The target is the bacterial small ribosomal subunit protein uS9: MDDRTYATGRRKEAIAKVWIRPGQGEIIVNNKEMGAYFNRKTAEMVVRQPMVLTETLTSVDIKATVLGGGLSGQAGALRLGISKALMFSNPDFRAPLKKAGFLTRDSRKVERKKYGRPGARKRFQFSKR

The starting antibody Fv, with its heavy chain (HC) and light chain (LC) each numbered sequentially: VH: EVQLVQSGAEVKKPGASVKVSCKASGYTDDEDISHWVRQAPGQGLEWIGGIVPGFDVRYYRRKFQGRVTMTADTSTSTVYMELSSLRSEDTAVYYCARDDYERLGGSEAIAYWGQGTLVTVSS VL: DVQVTQSPSSLSASVGDRVTITCRSSQSLLSKLGKNYLSWYLHKPGKAPQLLIYDASTRASGVPDRFSGSGSGTDFTLTISSLQPEDFATYYCLQYLYLPPTFGQGTKVEIK

Folding the sequences together gives this model.
Amino acid sequence: MDDRTYATGRRKEAIAKVWIRPGQGEIIVNNKEMGAYFNRKTAEMVVRQPMVLTETLTSVDIKATVLGGGLSGQAGALRLGISKALMFSNPDFRAPLKKAGFLTRDSRKVERKKYGRPGARKRFQFSKR
Amino acid sequence: EVQLVQSGAEVKKPGASVKVSCKASGYTDDEDISHWVRQAPGQGLEWIGGIVPGFDVRYYRRKFQGRVTMTADTSTSTVYMELSSLRSEDTAVYYCARDDYERLGGSEAIAYWGQGTLVTVSS
Amino acid sequence: DVQVTQSPSSLSASVGDRVTITCRSSQSLLSKLGKNYLSWYLHKPGKAPQLLIYDASTRASGVPDRFSGSGSGTDFTLTISSLQPEDFATYYCLQYLYLPPTFGQGTKVEIK
Repeated sequence: MDDRTYATGRRKEAIAKVWIRPGQGEIIVNNKEMGAYFNRKTAEMVVRQPMVLTETLTSVDIKATVLGGGLSGQAGALRLGISKALMFSNPDFRAPLKKAGFLTRDSRKVERKKYGRPGARKRFQFSKR
Repeated sequence: EVQLVQSGAEVKKPGASVKVSCKASGYTDDEDISHWVRQAPGQGLEWIGGIVPGFDVRYYRRKFQGRVTMTADTSTSTVYMELSSLRSEDTAVYYCARDDYERLGGSEAIAYWGQGTLVTVSS
Repeated sequence: DVQVTQSPSSLSASVGDRVTITCRSSQSLLSKLGKNYLSWYLHKPGKAPQLLIYDASTRASGVPDRFSGSGSGTDFTLTISSLQPEDFATYYCLQYLYLPPTFGQGTKVEIK
């Protein structure tokens, strides 16, 4: 599929490889329909969260392979991979996906990557007054 | 200030591959998008694809799918573009480029560009 | 792919002239959040492209006040209020809302 956005997600020992493209809402995991693969409502809800938040449940197709860990870890890995791909595919999705905490860098993102910005200095990062 | 420094010019024969590097110096964020853009002689700018190293995200324009691979080495702040099965129409100047979401106040626009790498494909 | 068409393809102008370049997109670039995903670049042979305007109308740091961008949705304009000798170059618009990002075909601004 030539027009897919690829991303990976990882949670504990689970790894998800994710391909998304514009589509009709199909979600295939390890060559099975997502519901059939997980057969657990809570896992299915976790996987759908990024698309519910971005209102893309019926407008993207997802193909994924998952391995390692348990089904809960795989669902988390898949959510992370889907969130990364969605953020790249539509820049409007960056802020809501980050605010919802669906991206892995929340706890470690802070200081070391930001000090290259002279003049944007506040006492802290929040506001220039 | 971020500077993007690309590898030097290359001359290749049809059917060969080329790998162009792009090293960032100064402040960098591995969640910013690294882009590759080319310009063939007498033509406009053409977007090839992009990668986000910190998220392991990739997207290649359909025209290049199957012939292009983009990778990153975050320990050296370097991204690479490899284009295989070269043809004469791949002769172009290849640019790496990056956004800088925070410096642009929350914009994904391409902000920094490398100096360009001329790749010549000739028989 | 979203098509972005610039007009004119080239123009001749004198120092001091007001220059306008238009960019028309086949799809609206105004997102649900009210942001227009269009940028403008200046490009000279042998040099890297230079960002002039992003988000349709925001001037990049260090870009002279004579450059301005306007428009929304599908129609956008770059204006150079008083052309200077260093402004003779090729100008490109770029849409970056839809994958793949796509450039306009370019507008060459030449000395009359």

Plausible as they are, the structures and binding effects described here are predictions, not measurements.

Is the HC V52Y mutant predicted to be a better binder than the starting design? No, it is predicted to be worse. HC V52, in CDR-H2, rests against target F88, and tyrosine keeps that contact while also reaching target M87. The larger ring probably fits this spot less comfortably despite its added reach, and valine stays.

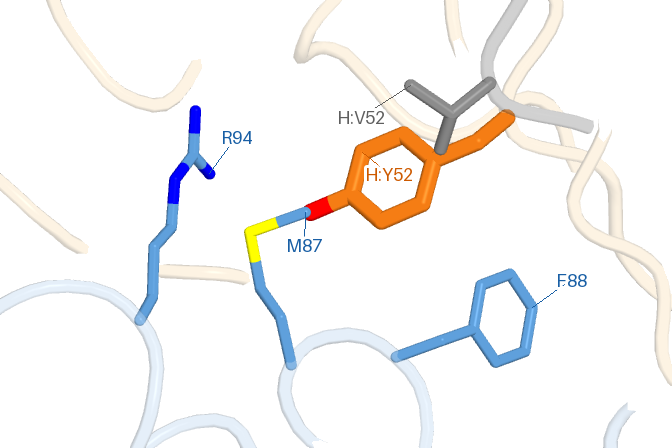
HC V52Y beside target M87, F88 and R94, with the old side chain gray, the new one orange and target residues blue. In every panel, a dashed line is a polar contact in that particular model; the text follows the consensus of the predictions, so the two can differ.

Does LC S31Y weaken predicted binding? Yes, greatly. This CDR-L1 serine forms a hydrogen bond with target D92, whereas the mutant cannot be placed reliably on the target. Tyrosine also has a hydroxyl, but presumably holds it too far from the backbone to make the same bond.

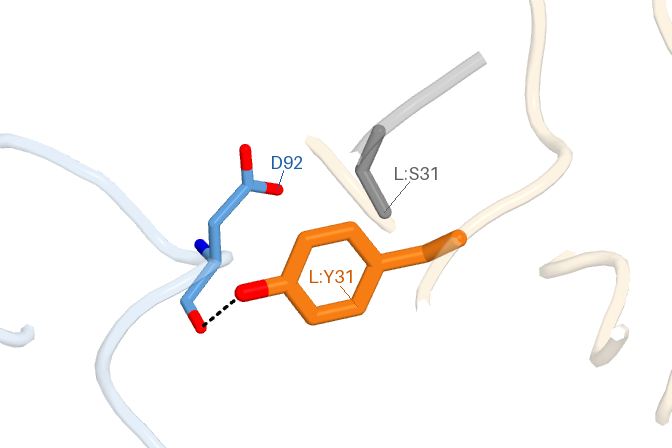
LC S31Y with target D92.

Would you expect HC D56Y to bind less or more avidly than the best design so far? Far less avidly, the prediction says. HC D56 in CDR-H2 hydrogen-bonds to target T8, on a strand, and with tyrosine no dependable binding arrangement emerges. A short polar side chain seems to suit this position better than a bulky ring.

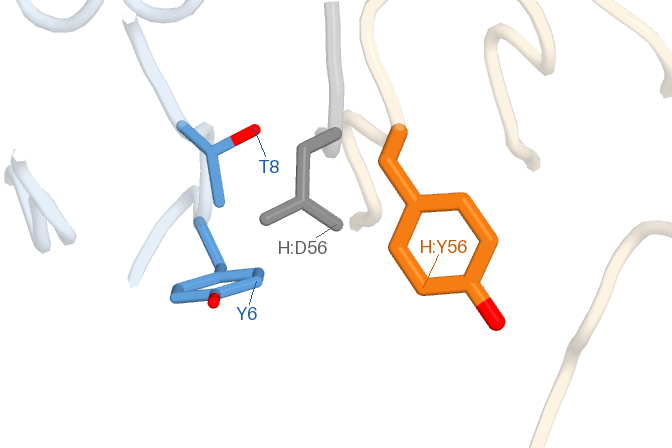
HC D56Y with target Y6 and T8.

Would HC A111V tighten or loosen the grip on the target? It is predicted to tighten it, and the mutation is carried forward. Neither alanine nor valine at this CDR-H3 position makes lasting contact with the target, so contacts do not explain the gain. The antibody shifts on the target, perhaps because the branched side chain alters how the loop is supported.

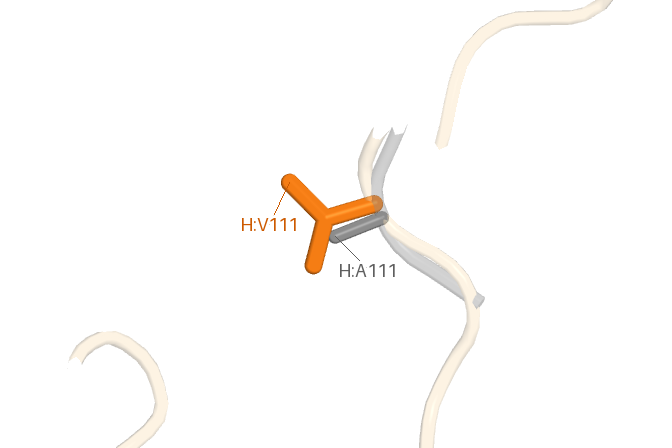
HC A111V, with the old binder laid onto the new pose and no target residue close enough to draw.

Is HC V57L predicted to improve on this new best design? No, it is predicted to be far worse. HC V57 in CDR-H2 nestles against K84 and F88 on a target helix, while the leucine mutant finds no convincing placement. Both side chains are hydrophobic, which suggests that valine's compact shape matters here.

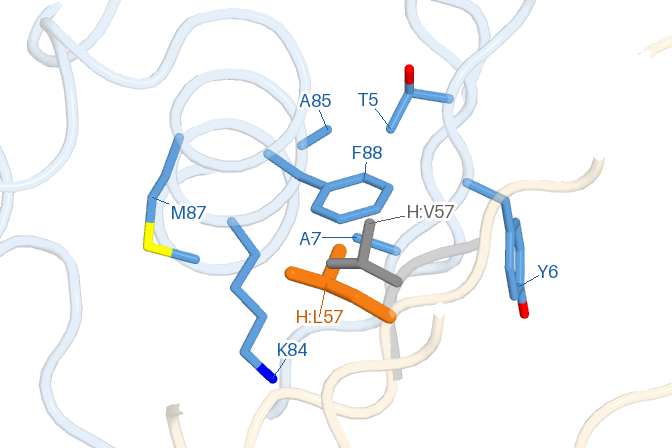
HC V57L among target T5, Y6, A7, K84, A85, M87 and F88.

Does HC Y27P/G50M make the antibody a weaker binder? Yes, a much weaker one by prediction. Beforehand, HC Y27 in CDR-H1 only grazes target Y115, and HC G50 in CDR-H2 only grazes target F88. Afterward, the structure of the complex is uncertain. Proline could distort its loop, or methionine could crowd the space near target F88, but the pair does not separate these effects.

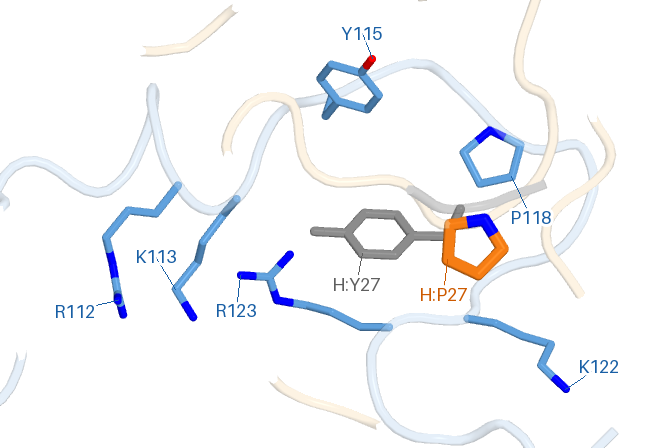
HC Y27P, laid onto the earlier design's pose, near target R112, K113, Y115, P118, K122 and R123.

Can you tell whether HC Y101W/LC L99E binds less or more avidly than the best design so far? Its computed binding is far weaker. HC Y101 in CDR-H3 lies against target R94, and LC L99 in CDR-L3 against target F88 and S89. The mutant gives no trustworthy contacts to compare. Burying a charge beside phenylalanine may be costly, though the larger tryptophan could also be responsible.

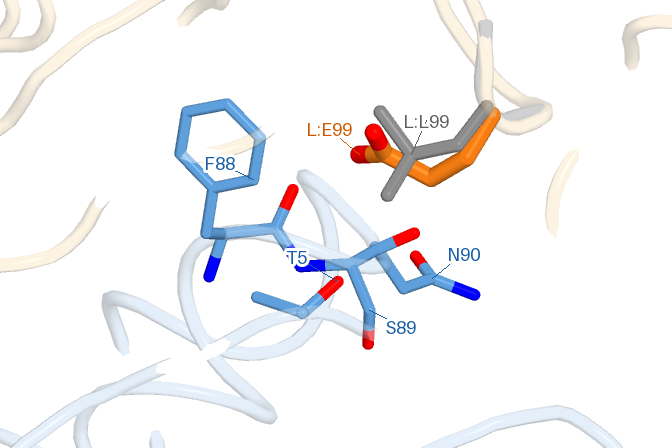
LC L99E, laid onto the earlier design's pose, with target T5, F88, S89 and N90.

Would HC R58S/LC Y37V tighten or loosen the grip? It loosens the predicted grip considerably. HC R58 in CDR-H2 shares a backbone hydrogen bond with target Y6, while LC Y37 in CDR-L1 covers target P91 and D92 and hydrogen-bonds to the latter. The mutant sits differently, with HC S58 brushing target M45 and LC V37 making no consistent contact. Since serine can still make a backbone bond, the lost tyrosine is the likelier cause.

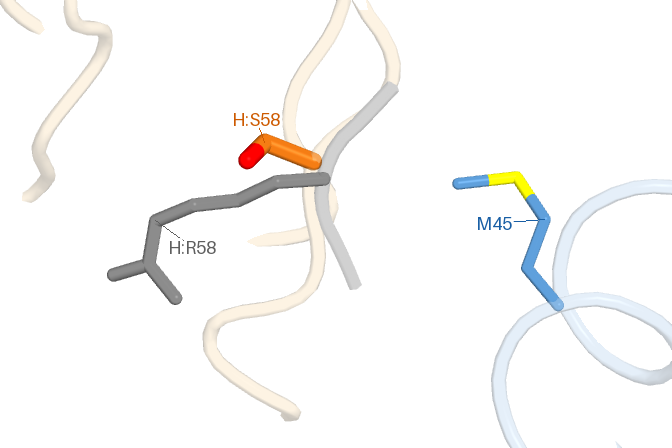
HC R58S near target M45, with the old binder laid onto the new pose.

Is the HC R58D mutant predicted to be the better binder here? No, it is predicted to be worse. Aspartate keeps the backbone bond to target Y6, leans on that residue and adds a salt bridge with target R4. These contacts do not explain the loss, and they show that a new charge pair need not improve a design.

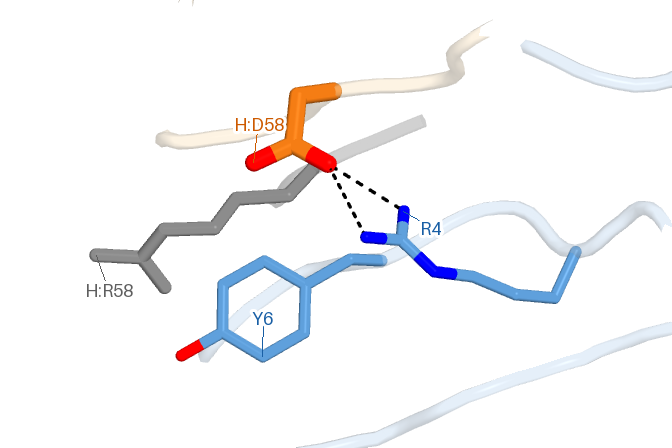
HC R58D with target R4 and Y6.

Does HC F55K/Y59L weaken binding? Yes, binding is predicted to be weaker. Both rings belong to CDR-H2: HC F55 lies on target K84 and M87, and HC Y59 spans target D3, R4, T5 and F88. The mutant binds in another arrangement, where HC K55 skims target T42, V46 and S72 and HC L59 meets target M45. A positive charge beside target K84 may disfavor the original site, although neither mutation is tested alone.

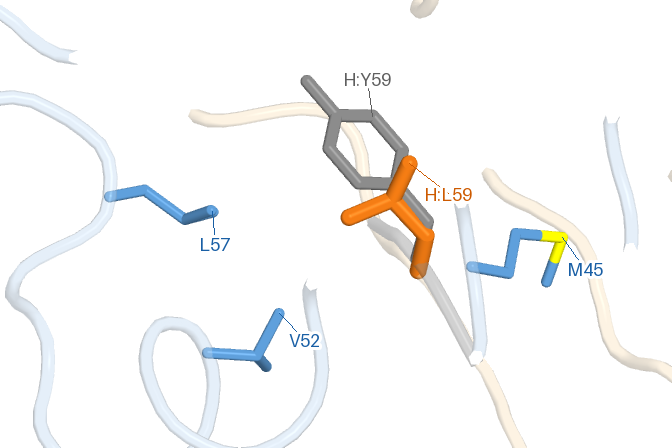
HC Y59L near target M45, V52 and L57, with the old binder laid onto the new pose.

Would you say HC I33L binds less or more avidly than the best design so far? Much less avidly, as modelled. HC I33 in CDR-H1 presses on target F88, and with leucine the antibody has no well-defined position. The two residues differ only in branching, so the fit around this target ring appears sensitive to shape.

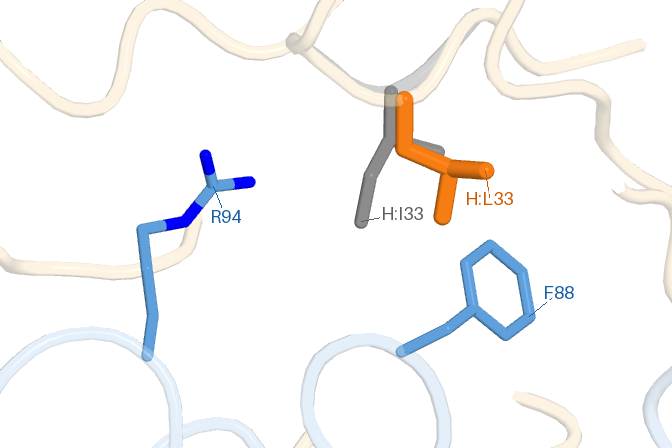
HC I33L, laid onto the earlier design's pose, with target F88 and R94.

Would LC Y37V alone tighten or loosen the grip? It is expected to loosen it sharply. Valine has neither the ring that covers target P91 and D92 nor the hydroxyl that bonds to the aspartate, and no reliable complex emerges. This mutation could therefore account for the earlier loss with HC R58S/LC Y37V.

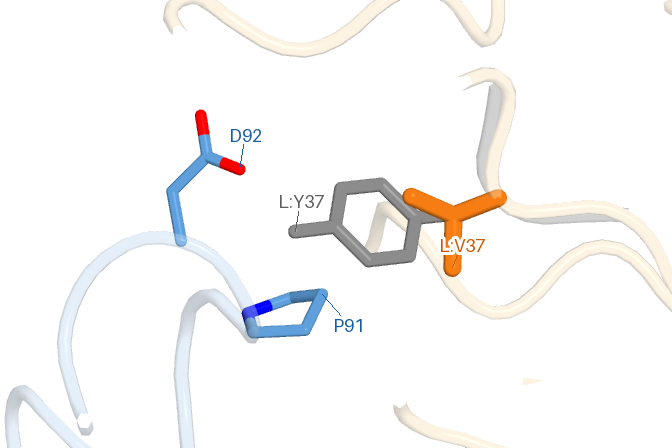
LC Y37V, laid onto the earlier design's pose, with target P91 and D92.

Is HC D29F/Y59N predicted to be the better binder? Yes, and both mutations join HC A111V. In CDR-H1, HC position 29 trades glancing contacts with target R112 and Y115 for an equally faint one with target K98. HC N59 stays against target T5 and F88, as tyrosine does, and adds hydrogen bonds to target T5 and the backbone of target R4.

Elsewhere, target R94 gains a salt bridge with HC D99 and contact with HC E108, while backbone hydrogen bonds between HC E31 and target R94 and between LC L33 and target D92 disappear. Asparagine's small amide plausibly suits the target's polar N-terminal stretch, but the credit belongs to the pair.

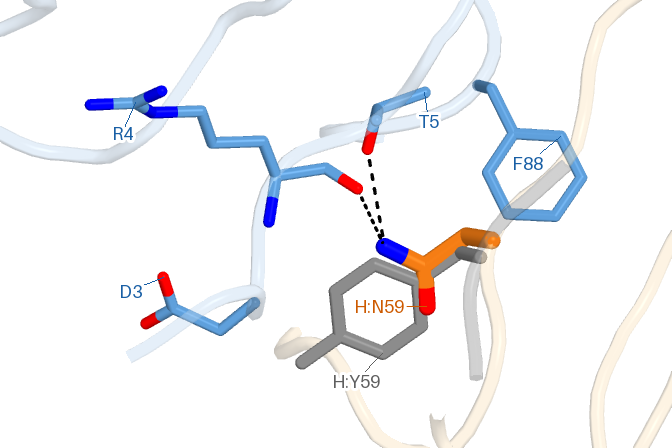
HC Y59N with target D3, R4, T5 and F88.

Does HC D99N make this design a weaker binder? No, it is predicted to make it a stronger one, and the mutation is kept. The salt bridge from this CDR-H3 position to target R94 dwindles to a light touch. The antibody shifts, and HC E31 regains its backbone hydrogen bond with target R94. Meanwhile, HC G54 loses a backbone hydrogen bond with target R105, and HC E108 stops packing against target R94. A neutral amide may cost less to shield from water than a carboxylate, though the contacts leave the reason open.

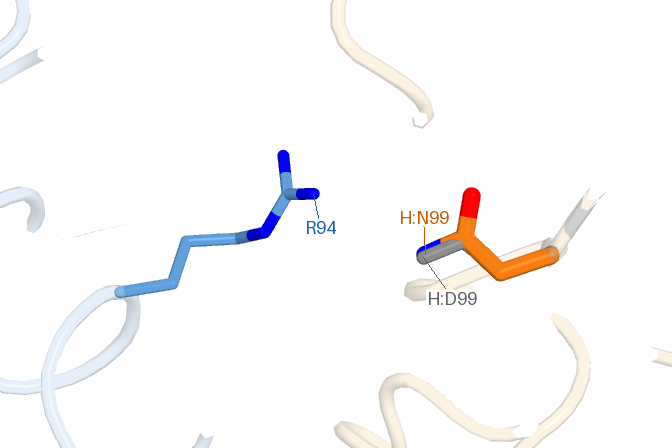
HC D99N with target R94, the old binder laid onto the new pose.

May I ask whether HC R58S/LC L97H binds less or more avidly than the best design so far? About equally avidly, by prediction, so neither mutation is kept. HC S58 preserves the backbone bond to target Y6 but gives up arginine's packing there. In CDR-L3, leucine's contact with target P91 gives way to a histidine that just brushes target S89, N90 and P91. The antibody shifts, and HC F55 loses contact with target L103. Both mutated positions seem to allow some variation.

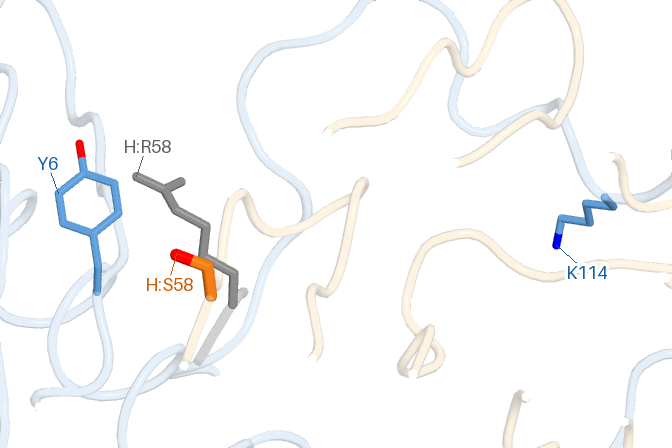
HC R58S with target Y6 and K114.

Would LC L97Y tighten or loosen the grip? Probably neither: predicted binding is comparable, and leucine stays. Tyrosine keeps the contact with target P91 and extends to target N90. As the antibody shifts, HC R62 gains a hydrogen bond to the backbone of target D2 and HC F55 leaves target L103, changes that may roughly cancel.

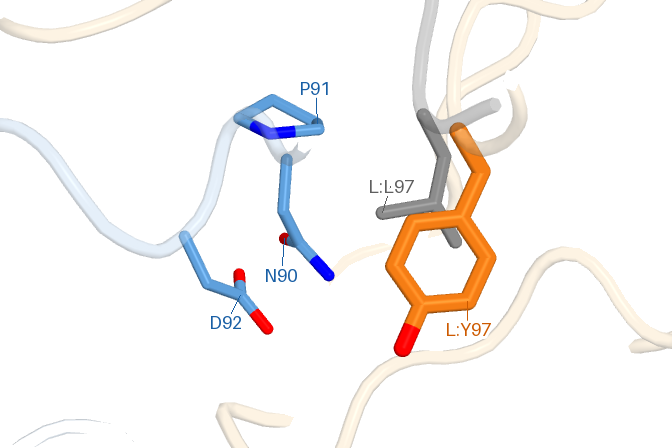
LC L97Y with target N90, P91 and D92.

The best design overall carries HC D29F/Y59N/D99N/A111V and is predicted to bind far better than the start, with a confidently modelled interface: VH: EVQLVQSGAEVKKPGASVKVSCKASGYTFDEDISHWVRQAPGQGLEWIGGIVPGFDVRNYRRKFQGRVTMTADTSTSTVYMELSSLRSEDTAVYYCARNDYERLGGSEAIVYWGQGTLVTVSS VL: DVQVTQSPSSLSASVGDRVTITCRSSQSLLSKLGKNYLSWYLHKPGKAPQLLIYDASTRASGVPDRFSGSGSGTDFTLTISSLQPEDFATYYCLQYLYLPPTFGQGTKVEIK

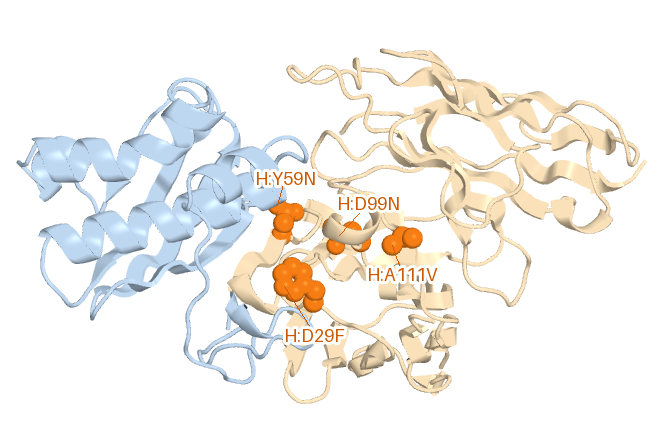
The whole final complex, with the target pale blue, the binder pale orange and the side chains that differ from the start as orange spheres.

The predictions favor a binder that fits closely around target F88 and its helix. That means compact, branched hydrophobic side chains at HC I33, V52 and V57, with HC F55 and LC L99 alongside. At the target's P91–D92 loop, they favor the small hydroxyl-bearing LC S31 and the ring and hydroxyl of LC Y37. Along the target's N-terminal strand, they favor short hydrogen-bonding side chains at HC D56 and N59, with a backbone bond from HC position 58. In CDR-H3, neutral HC N99 and HC V111 are preferred despite little direct contact, while HC E102 and E108 pair with target K98 and R94 in the final model.

The predictions argue against adding bulk or changing the branching at HC positions 33, 52 and 57, putting large rings at LC 31 or HC 56, shrinking LC Y37 to valine, and placing aspartate at HC 58. Charges at HC 55 and LC 99 are also suspect, though that evidence comes only from paired mutations. On this target, a side chain that fits appears to be worth more than one that simply adds a contact.